# An antibody Fv against the helical face of SufE

The binder covered a mostly helical surface of SufE, a cysteine desulfuration protein from Bacteroidota. One long helix supplied most of the site, with hydrophobic side chains at its middle and charged or polar ones around them. Shorter helical stretches and a loop formed the edges.

Target sequence: MNNIELKAKQIEDEFAIFDDWMDRYNILIDKARNLEPLDPKYKTPQYLINGCQSQLWLYCENKDGRLFCKADGDAIITKGMAAIVLELVNGEPLQDIINYNFEVFDIIGLHSHLSPTRSNGLRSLIKQVKLYAEAYLLKNINDDKQR

Starting Fv: VH: DVQLQESGPSLVKPSQTLSLTCSVTGDSANSLLSSWIRKFPGNRLEYMGYVFLDEETYYNPSLKSRISITRDTSKNQYYLDLNSVTTEDTATYYCANGVAYYWGQGTLVTVSA VL: DIVLTQSPATLSVTPGNSVSLSCRASQSISYFLHWYQQKSHESPRLLIKYTSQRDSGIPSRFRGRGRGTRFRLSINSVETEDFGMYFCQQSYTAPITFGGGTKLEIK

This is the structural model for those sequences.
């Protein structure tokens, strides 16, 4: 079990404390409010996640083969979902992110309680995080060869 | 979601520079790696190189100093320049996004006197 | 450079039957092997990434497996739209390389 899977288990346990979905939405709202601000220079079309009705920006960087992402958005539930994704992936090896299927969102039942638009937004965010991880993995391999 | 379209000449003379443009539309925010791939007659594919979000480039050693890949994010375009072409550079040229997940339609470039 | 050898070069099949395509690497590439389909007059399309992960919208009849130097793409119950070229590609080490392709054609 890698560290992403351990983090996912902790998130599953956090949501399992509450049976009521209003309480579970409050978890998302709290995570959104604690999300580190994204530098405004990244709030441009280049970093905008397509497939969200609301605006959601994502910027990721690579440090020593590990991914570090920041996000911001104009809708509190969308920001809460982004916060969970970032908790799972930040500081984790690129390869582990690429191989993780984000099944935690199914296990906590988030897809069944989101509108179709919000579910598509989450799916697009996860796809974009994986694209960053895959791009950096390739770039790191090629950088070693160009020396 | 993302569409890539190659443009440029279909015929180039030996020793000249082949210049192609890739125009990216649709899901352009996902253009982290902007790459060029070519397919020779006989179905052999070659990954030519890329330009990354931070302008850093990678070039296939087989192309060495002949290749330049650049981008203009304000136009959602990136470019291939291949210098000193020979008939062996005749191929279909594809632009691609990501690790080669999204491909353009391809443009045949013939190098002939 | 890592050489990817695809076999067979051509595979003839009647629609409804199942097939398996092989890709062998000249050295271990762990699980960093990807599969593309290119139909006549079309650009390549990603089918499978990282050995076994189907890309979005790819039918479940396409399955990938393997590790190290030996990889296979299976197509269960081939449909008429499946005919075309199939390429494997590795991203384990630079330069990125492709296999020579397998042509899947109607019997």
């Amino acid at each position: 079990m890698n560290n992403i899977e351990l983090k996912a288990k902790q998130i599953e346990d956090e949501f399992a404390i509450f049976d009521d979905w209003m309480d579970r939405y409050n978890i998302l709202i709290d995570k959104a409010r604690n999300l580190e601000p994204l530098d405004p220079k990244y709030k441009t079309p280049q970093y905008l996640i397509n497939g969200c009705q609301s605006q959601l920006w994502l910027y990721c960087e690579n440090k020593d083969g590990r991914l570090f992402c920041k996000a911001d958005g104009d809708a509190i539930i969308t920001k809460g979902m982004a916060a969970i994704v970032l908790e799972l992936v930040n500081g984790e090896p690129l390869q582990d992110i690429i191989n993780y299927n984000f099944e935690v969102f199914d296990i906590i039942g988030l897809h069944s309680h989101l509108s179709p638009t919000r579910s598509n937004g989450l799916r697009s965010l996860i796809k974009q995080v994986k694209l960053y991880a895959e791009a950096y993995l390739l770039k790191n391999i090629n950088d070693d060869k160009q020396r | 979601d993302v569409q890539l379209q190659e443009s440029g000449p279909s015929l180039v003379k030996p020793s000249q520079t082949l210049s192609l443009t890739c125009s990216v539309t649709g899901d352009s925010a996902n253009s982290l790696l902007s790459s060029w791939i070519r397919k020779f007659p006989g179905n052999r594919l070659e990954y030519m190189g890329y330009v990354f979000l931070d302008e850093e480039t990678y070039y296939n050693p087989s192309l060495k100093s002949r290749i330049s890949i650049t981008r203009d994010t304000s136009k959602n375009q990136y470019y291939l320049d291949l210098n000193s072409v020979t008939t062996e550079d005749t191929a279909t040229y594809y632009c691609a996004n990501g690790v080669a997940y999204y491909w353009g339609q391809g443009t045949l470039v013939t190098v002939s006197a | 450079d890592i050489v990817l050898t695809q076999s067979p070069a051509t595979l003839s099949v009647t629609p409804g039957n199942s097939v398996s395509l092989s890709c062998r690497a000249s050295q271990s590439i762990s699980y960093f092997l990807h599969w593309y389909q290119q139909k006549s007059h079309e650009s390549p399309r990603l089918l499978i990434k990282y050995t076994s992960q189907r890309d979005s919208g790819i039918p479940s009849r396409f399955r990938g497996r393997g590790r190290g130097t030996r990889f296979r793409l299976s197509i269960n119950s081939v449909e008429t739209e499946d005919f075309g070229m199939y390429f494997c590609q590795q991203s384990y080490t630079a330069p990125i390389t492709f296999g020579g392709g397998t042509k899947l054609e109607i019997k």

All structures and reported effects on binding came from computation, and none was measured. Binder residues are marked heavy or light and numbered sequentially along each chain, while unmarked residues belong to SufE. Each variant was built on the best design so far, called the working design, and compared with it.

## Light CDR3 and heavy CDR2

The first variant, light Ile96Leu, changed a residue that packed against Leu138. The prediction was essentially unchanged, and the mutation was not kept. Leucine made the same contact, suggesting that either isomer could cover this hydrophobic spot, although light Tyr31 lost its hold on Asn99.

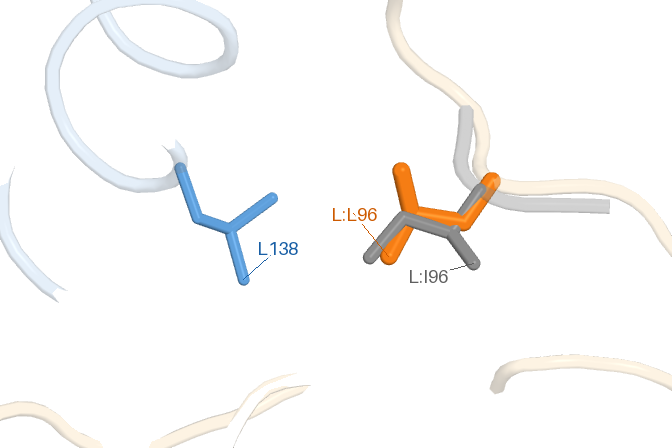
Light Ile96Leu beside Leu138, with the old side chain in gray, the new one in orange and the target in blue. Throughout, dashed lines are the polar contacts of just the one model drawn; the description keeps to bonds found in a majority of the models.

Heavy Thr57Val replaced a threonine that only grazed Gln146. This variant also came out level and was left aside. Valine found no steady partner, so the side chain here probably contributed little.

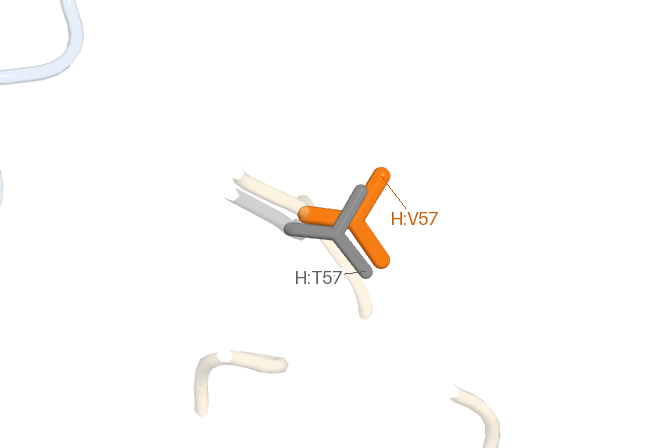
Heavy Thr57Val, with no target residue near enough to be drawn.

Heavy Phe52Tyr added a hydroxyl to a ring that lay against Ala135, Tyr136 and Lys139. It was predicted to destabilize the complex and was dropped. Tyrosine lost the Tyr136 contact, and heavy Glu56 stopped packing on Lys139. The hydroxyl may have displaced the ring from a snug, largely nonpolar seat.

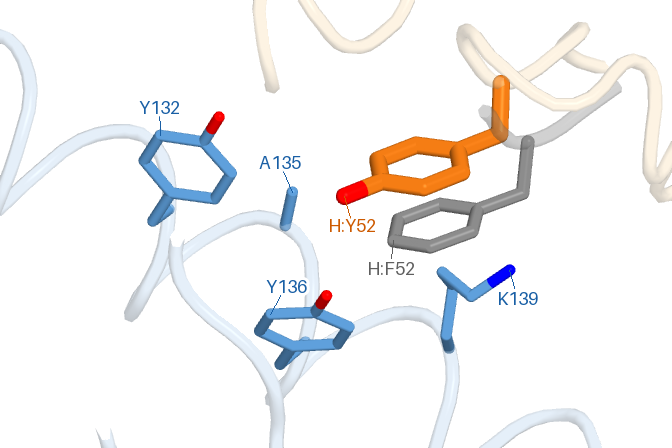
Heavy Phe52Tyr with Tyr132, Ala135, Tyr136 and Lys139.

Light Tyr92His altered a residue that only brushed Ile141. The variant came out ahead in the prediction and became the working design. Histidine touched Ile141 just as lightly, so the contacts did not explain the gain.

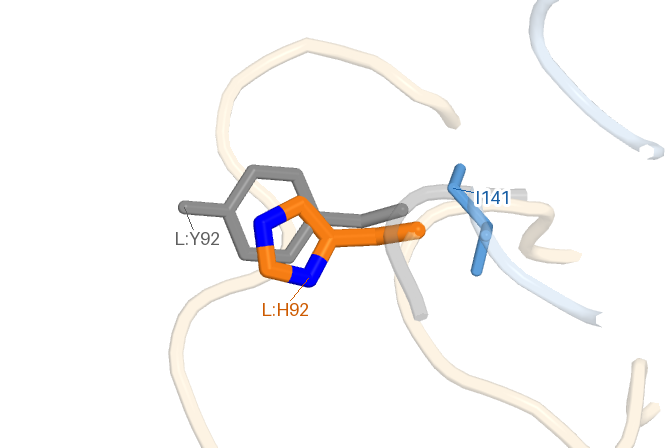
Light Tyr92His near Ile141.

## Along the central helix

The next variant paired heavy Leu32Pro with light Ala94Leu. Heavy Leu32 had covered Leu131, Tyr132 and Ala135, while light Ala94 had touched Asn142 and Lys145. Together the mutations were predicted to stabilize the complex, and both were carried forward.

Heavy Pro32 kept all three partners, and light Leu94 packed on Leu138 and Asn142, with a backbone hydrogen bond to the latter. Heavy Asn30 gained a backbone hydrogen bond to Gln128, while heavy Tyr101 lost contact with Leu131 and Glu134. A stiffer heavy loop and fuller cover of Leu138 were both plausible causes, and this variant could not separate them.

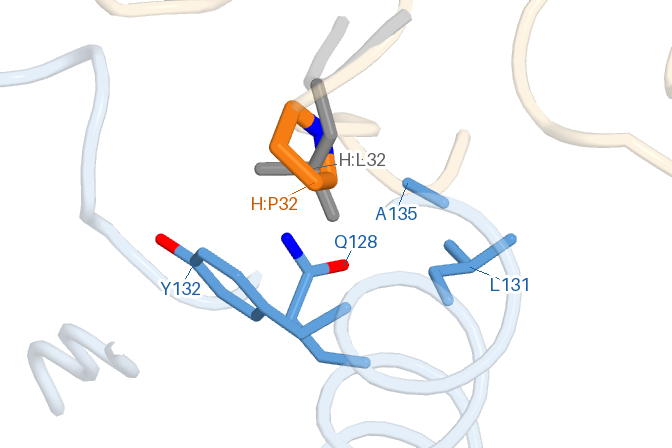
Heavy Leu32Pro with Gln128, Leu131, Tyr132 and Ala135.

Heavy Ala29Ser, at a residue skimming Asn50, Gln128 and Leu131, was combined with light Leu94Asn, at the leucine lying on Leu138 and Asn142. The pair came out far behind in the prediction and was discarded. Heavy Ser29 hydrogen-bonded to Asn50 and light Asn94 to Asn142, but the asparagine no longer covered Leu138. The new polar contacts may have been a poor exchange for hydrophobic burial, though neither mutation was tested alone.

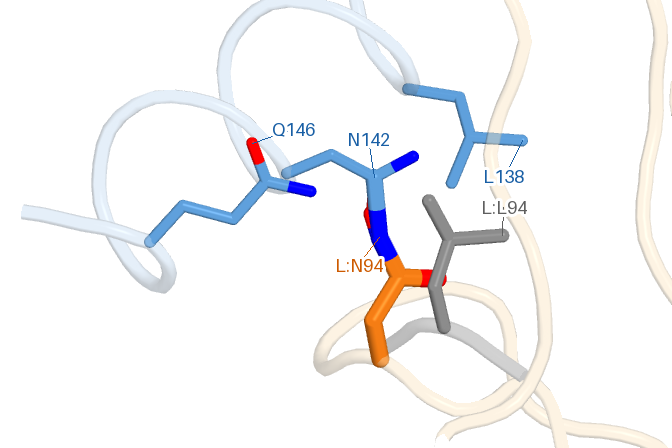
Light Leu94Asn with Leu138, Asn142 and Gln146.

Heavy Pro32Ile and light Tyr31Trp replaced the proline over Leu131, Tyr132 and Ala135 and a tyrosine that packed on and hydrogen-bonded to Asn99. Predicted stability hardly moved, and the working design stayed. Heavy Ile32 exchanged Ala135 for Gln128, light Trp31 moved to Gln95, and light Lys49 lost its salt bridge to Glu134. The fresh packing may have offset the lost polar contacts.

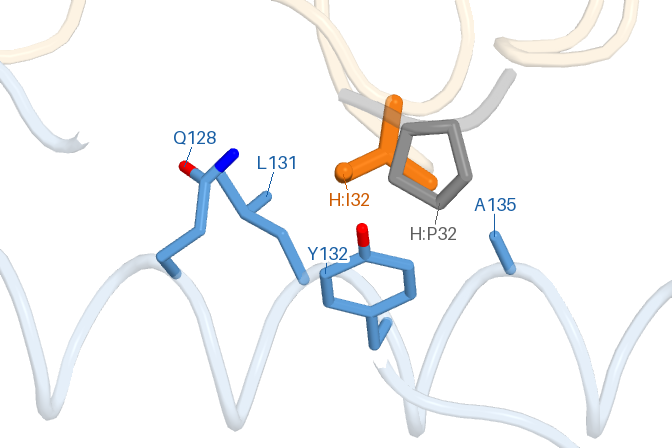
Heavy Pro32Ile with Gln128, Leu131, Tyr132 and Ala135.

Another variant introduced heavy Ser31Asn and heavy Tyr102Asn. The serine had made glancing contact with Gln128 and Leu131, and the tyrosine had rested on Lys127. A large destabilization of the complex was predicted, so neither was retained. Heavy Asn31 packed on Leu131, heavy Asn102 had no steady partner, and heavy Val99 left Leu138. Removing an aromatic ring from the lysine could have been costly, as could pressing an amide against a leucine.

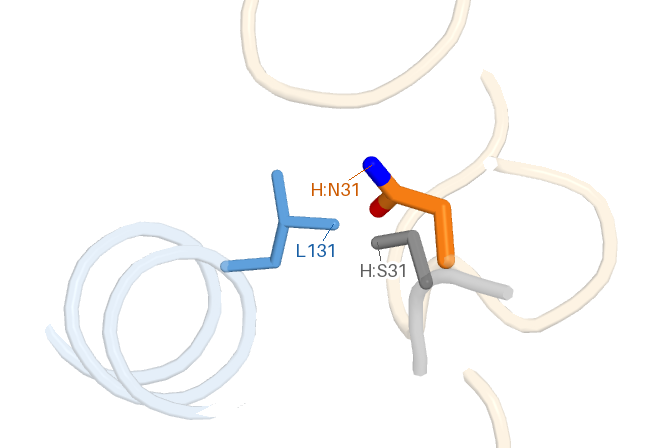
Heavy Ser31Asn beside Leu131.

Light Leu94Ile changed only the branching of the residue on Leu138 and Asn142. It came out behind in the prediction, and leucine was kept. Isoleucine packed on Asn142 and Lys145 but lost Leu138 and the backbone hydrogen bond. Shape apparently mattered as well as hydrophobicity, since branching next to the backbone seemed to put Leu138 out of reach.

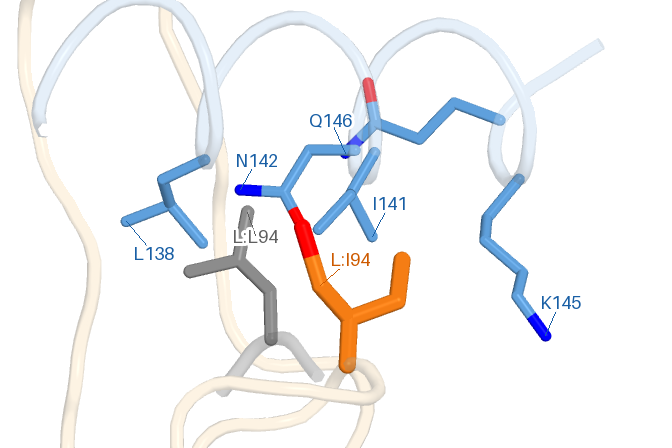
Light Leu94Ile with Leu138, Ile141, Asn142, Lys145 and Gln146.

## Charged residues and the Asn142 region

Heavy Tyr101Phe was tried with light Thr93Asp. The tyrosine by then had no steady target contact, and the threonine only grazed Asn142 and Lys145. This variant was predicted to stabilize the complex and became the working design. Heavy Phe101 packed on Glu134 and light Asp93 formed a salt bridge with Lys145, although heavy Val99 lost Leu138. Either the charge pair or the ring's new packing could have supplied the gain.

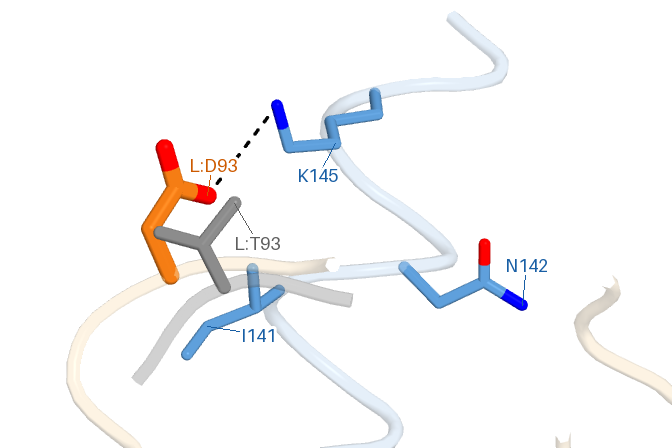
Light Thr93Asp with Ile141, Asn142 and Lys145.

Heavy Leu33Tyr and heavy Asp54Leu changed a leucine seated on Ala135 and Leu138 and an aspartate salt-bridged to Lys139. The variant fell far behind in the prediction and was not adopted. It gave no reliable bound structure, so its contacts could not be read. Crowding at the center and the loss of a charge partner were both possible causes.

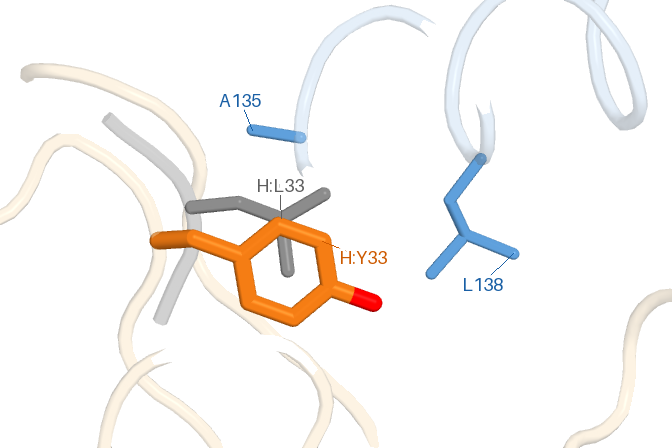
Heavy Leu33Tyr with Ala135 and Leu138.

In the following variant, heavy Tyr58Lys replaced a ring lying on Asn142, and light Leu94Phe replaced the leucine now touching Leu138, Ile141 and Asn142. The combination was predicted to destabilize the complex and was set aside. Heavy Lys58 still packed on Asn142, but light Phe94 made only faint contacts. Heavy Tyr50, Glu56 and Thr57 all lost their hydrogen bonds to Asn142, suggesting that one or both mutations disturbed the fit around it.

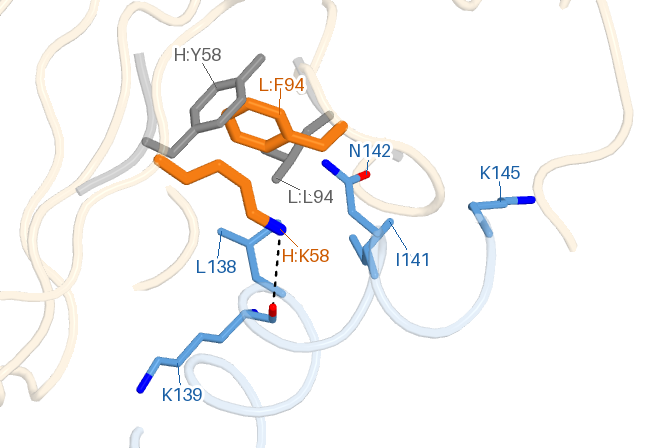
Light Leu94Phe and heavy Tyr58Lys with Leu138, Lys139, Ile141, Asn142 and Lys145.

## The heavy loops and light CDR2

Heavy Ser31Ala, at a position then without steady contact, accompanied heavy Pro32Ile over Leu131, Tyr132 and Ala135. The prediction put this variant level with the working design, which remained in place. Alanine found no partner and isoleucine covered the same three residues, while heavy Phe101 left Glu134. Covering this patch seemed to matter more than having proline itself.

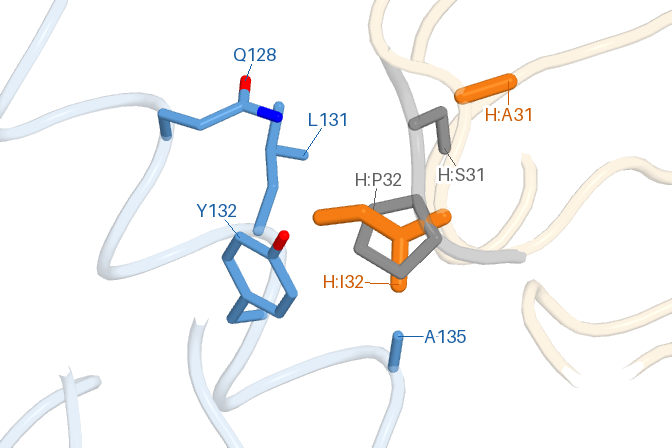
Heavy Pro32Ile and heavy Ser31Ala with Gln128, Leu131, Tyr132 and Ala135.

Heavy Tyr58Pro exchanged the ring on Asn142 for proline. It was predicted to destabilize the complex substantially and was dropped. Proline still touched Asn142, but heavy Glu56 and Thr57 lost their hydrogen bonds to it, and heavy Asp54 lost its salt bridge to Lys139. Since the variant with lysine here also lost those hydrogen bonds, the tyrosine probably helped position the loop, and proline may have strained the backbone as well.

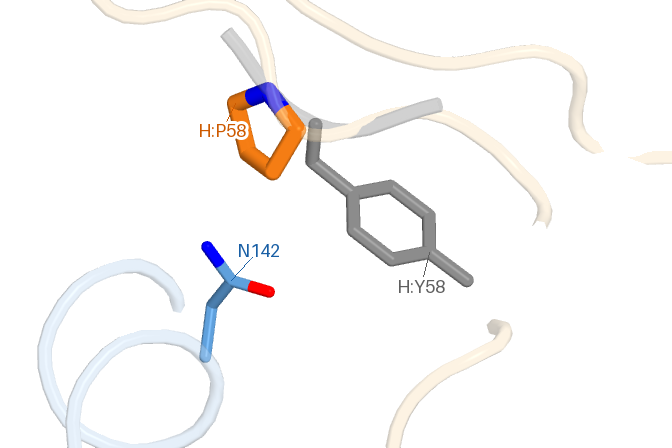
Heavy Tyr58Pro beside Asn142.

Heavy Pro32Ala and heavy Gly98Ser altered the proline over Leu131, Tyr132 and Ala135 and a glycine just brushing Leu131. They came out behind in the prediction, and neither was kept. Heavy Ala32 reached only Tyr132, while heavy Ser98 made slight contacts and neighboring heavy Val99 shifted from Glu134 to Leu138. Alanine may have been too small for the patch, or serine may have disturbed its own loop.

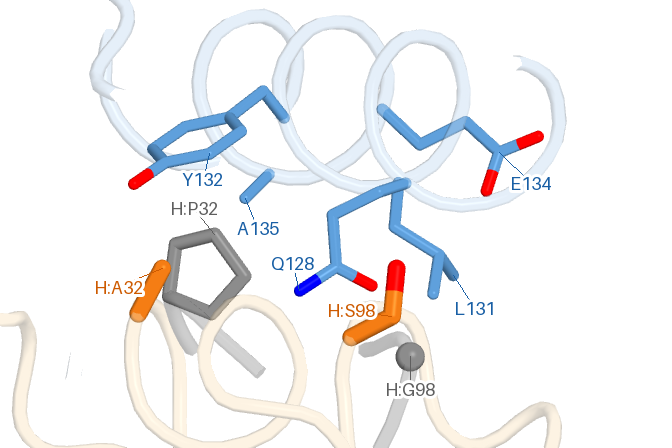
Heavy Pro32Ala and heavy Gly98Ser with Gln128, Leu131, Tyr132, Glu134 and Ala135.

Light Tyr50Arg replaced a ring that packed on Ile98 and Glu134. The mutation was predicted to destabilize the complex and was not retained. Arginine kept Ile98 and formed a salt bridge with Glu134, but sat near the positive Lys130. Light Lys49 lost its own bridge to Glu134, and packing by heavy Phe101 and heavy Tyr50 was also reduced. The new bridge thus appeared merely to replace an existing one while adding repulsion.

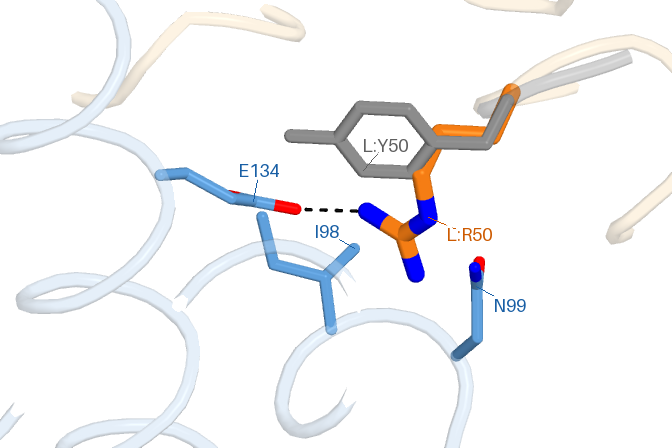
Light Tyr50Arg with Ile98, Asn99 and Glu134.

## The assembled interface

The best design carried heavy Leu32Pro and Tyr101Phe with light Tyr92His, Thr93Asp and Ala94Leu. It came out far ahead of the starting Fv in the prediction, and its interface was modelled with confidence.

Final Fv: VH: DVQLQESGPSLVKPSQTLSLTCSVTGDSANSPLSSWIRKFPGNRLEYMGYVFLDEETYYNPSLKSRISITRDTSKNQYYLDLNSVTTEDTATYYCANGVAFYWGQGTLVTVSA VL: DIVLTQSPATLSVTPGNSVSLSCRASQSISYFLHWYQQKSHESPRLLIKYTSQRDSGIPSRFRGRGRGTRFRLSINSVETEDFGMYFCQQSHDLPITFGGGTKLEIK

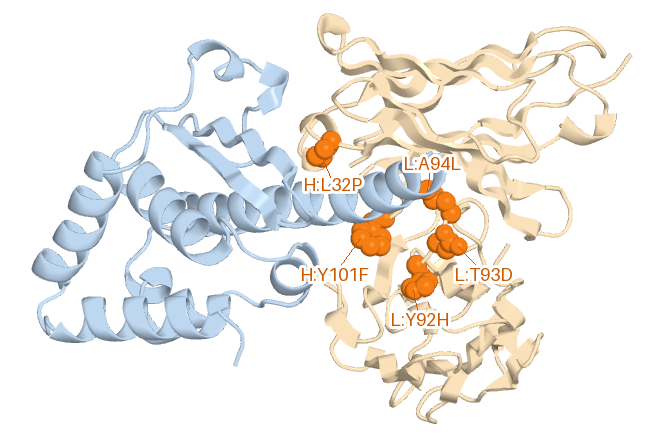
The whole final complex, with SufE in pale blue, the binder in pale orange and side chains that differ from the start as orange spheres.

## What SufE wants from a binder

The predictions favored close-fitting nonpolar cover along the central helix. Proline or isoleucine at heavy 32 suited Leu131, Tyr132 and Ala135, and phenylalanine at heavy 52 suited Ala135, Tyr136 and Lys139. Leu138 was covered by leucines at heavy 33 and light 94 and by either isoleucine or leucine at light 96.

Around this core, the favored design placed acidic residues opposite lysines, with heavy Asp54 and Glu56 at Lys139 and light Asp93 at Lys145. Light Lys49 paired with Glu134, while light Tyr50 and heavy Phe101 packed against it. Heavy Tyr102 lay on Lys127, and heavy Tyr58 adjoined the hydrogen bonds around Asn142. Histidine was preferred to tyrosine at light 92 for no evident reason.

The single mutations argued against a hydroxyl on the heavy 52 ring, proline at heavy 58, isoleucine at light 94 and arginine near Lys130. Paired mutations cautioned, less directly, against enlarging heavy 33 or light 94, shrinking heavy 32, and giving up hydrophobic or aromatic packing for small polar side chains.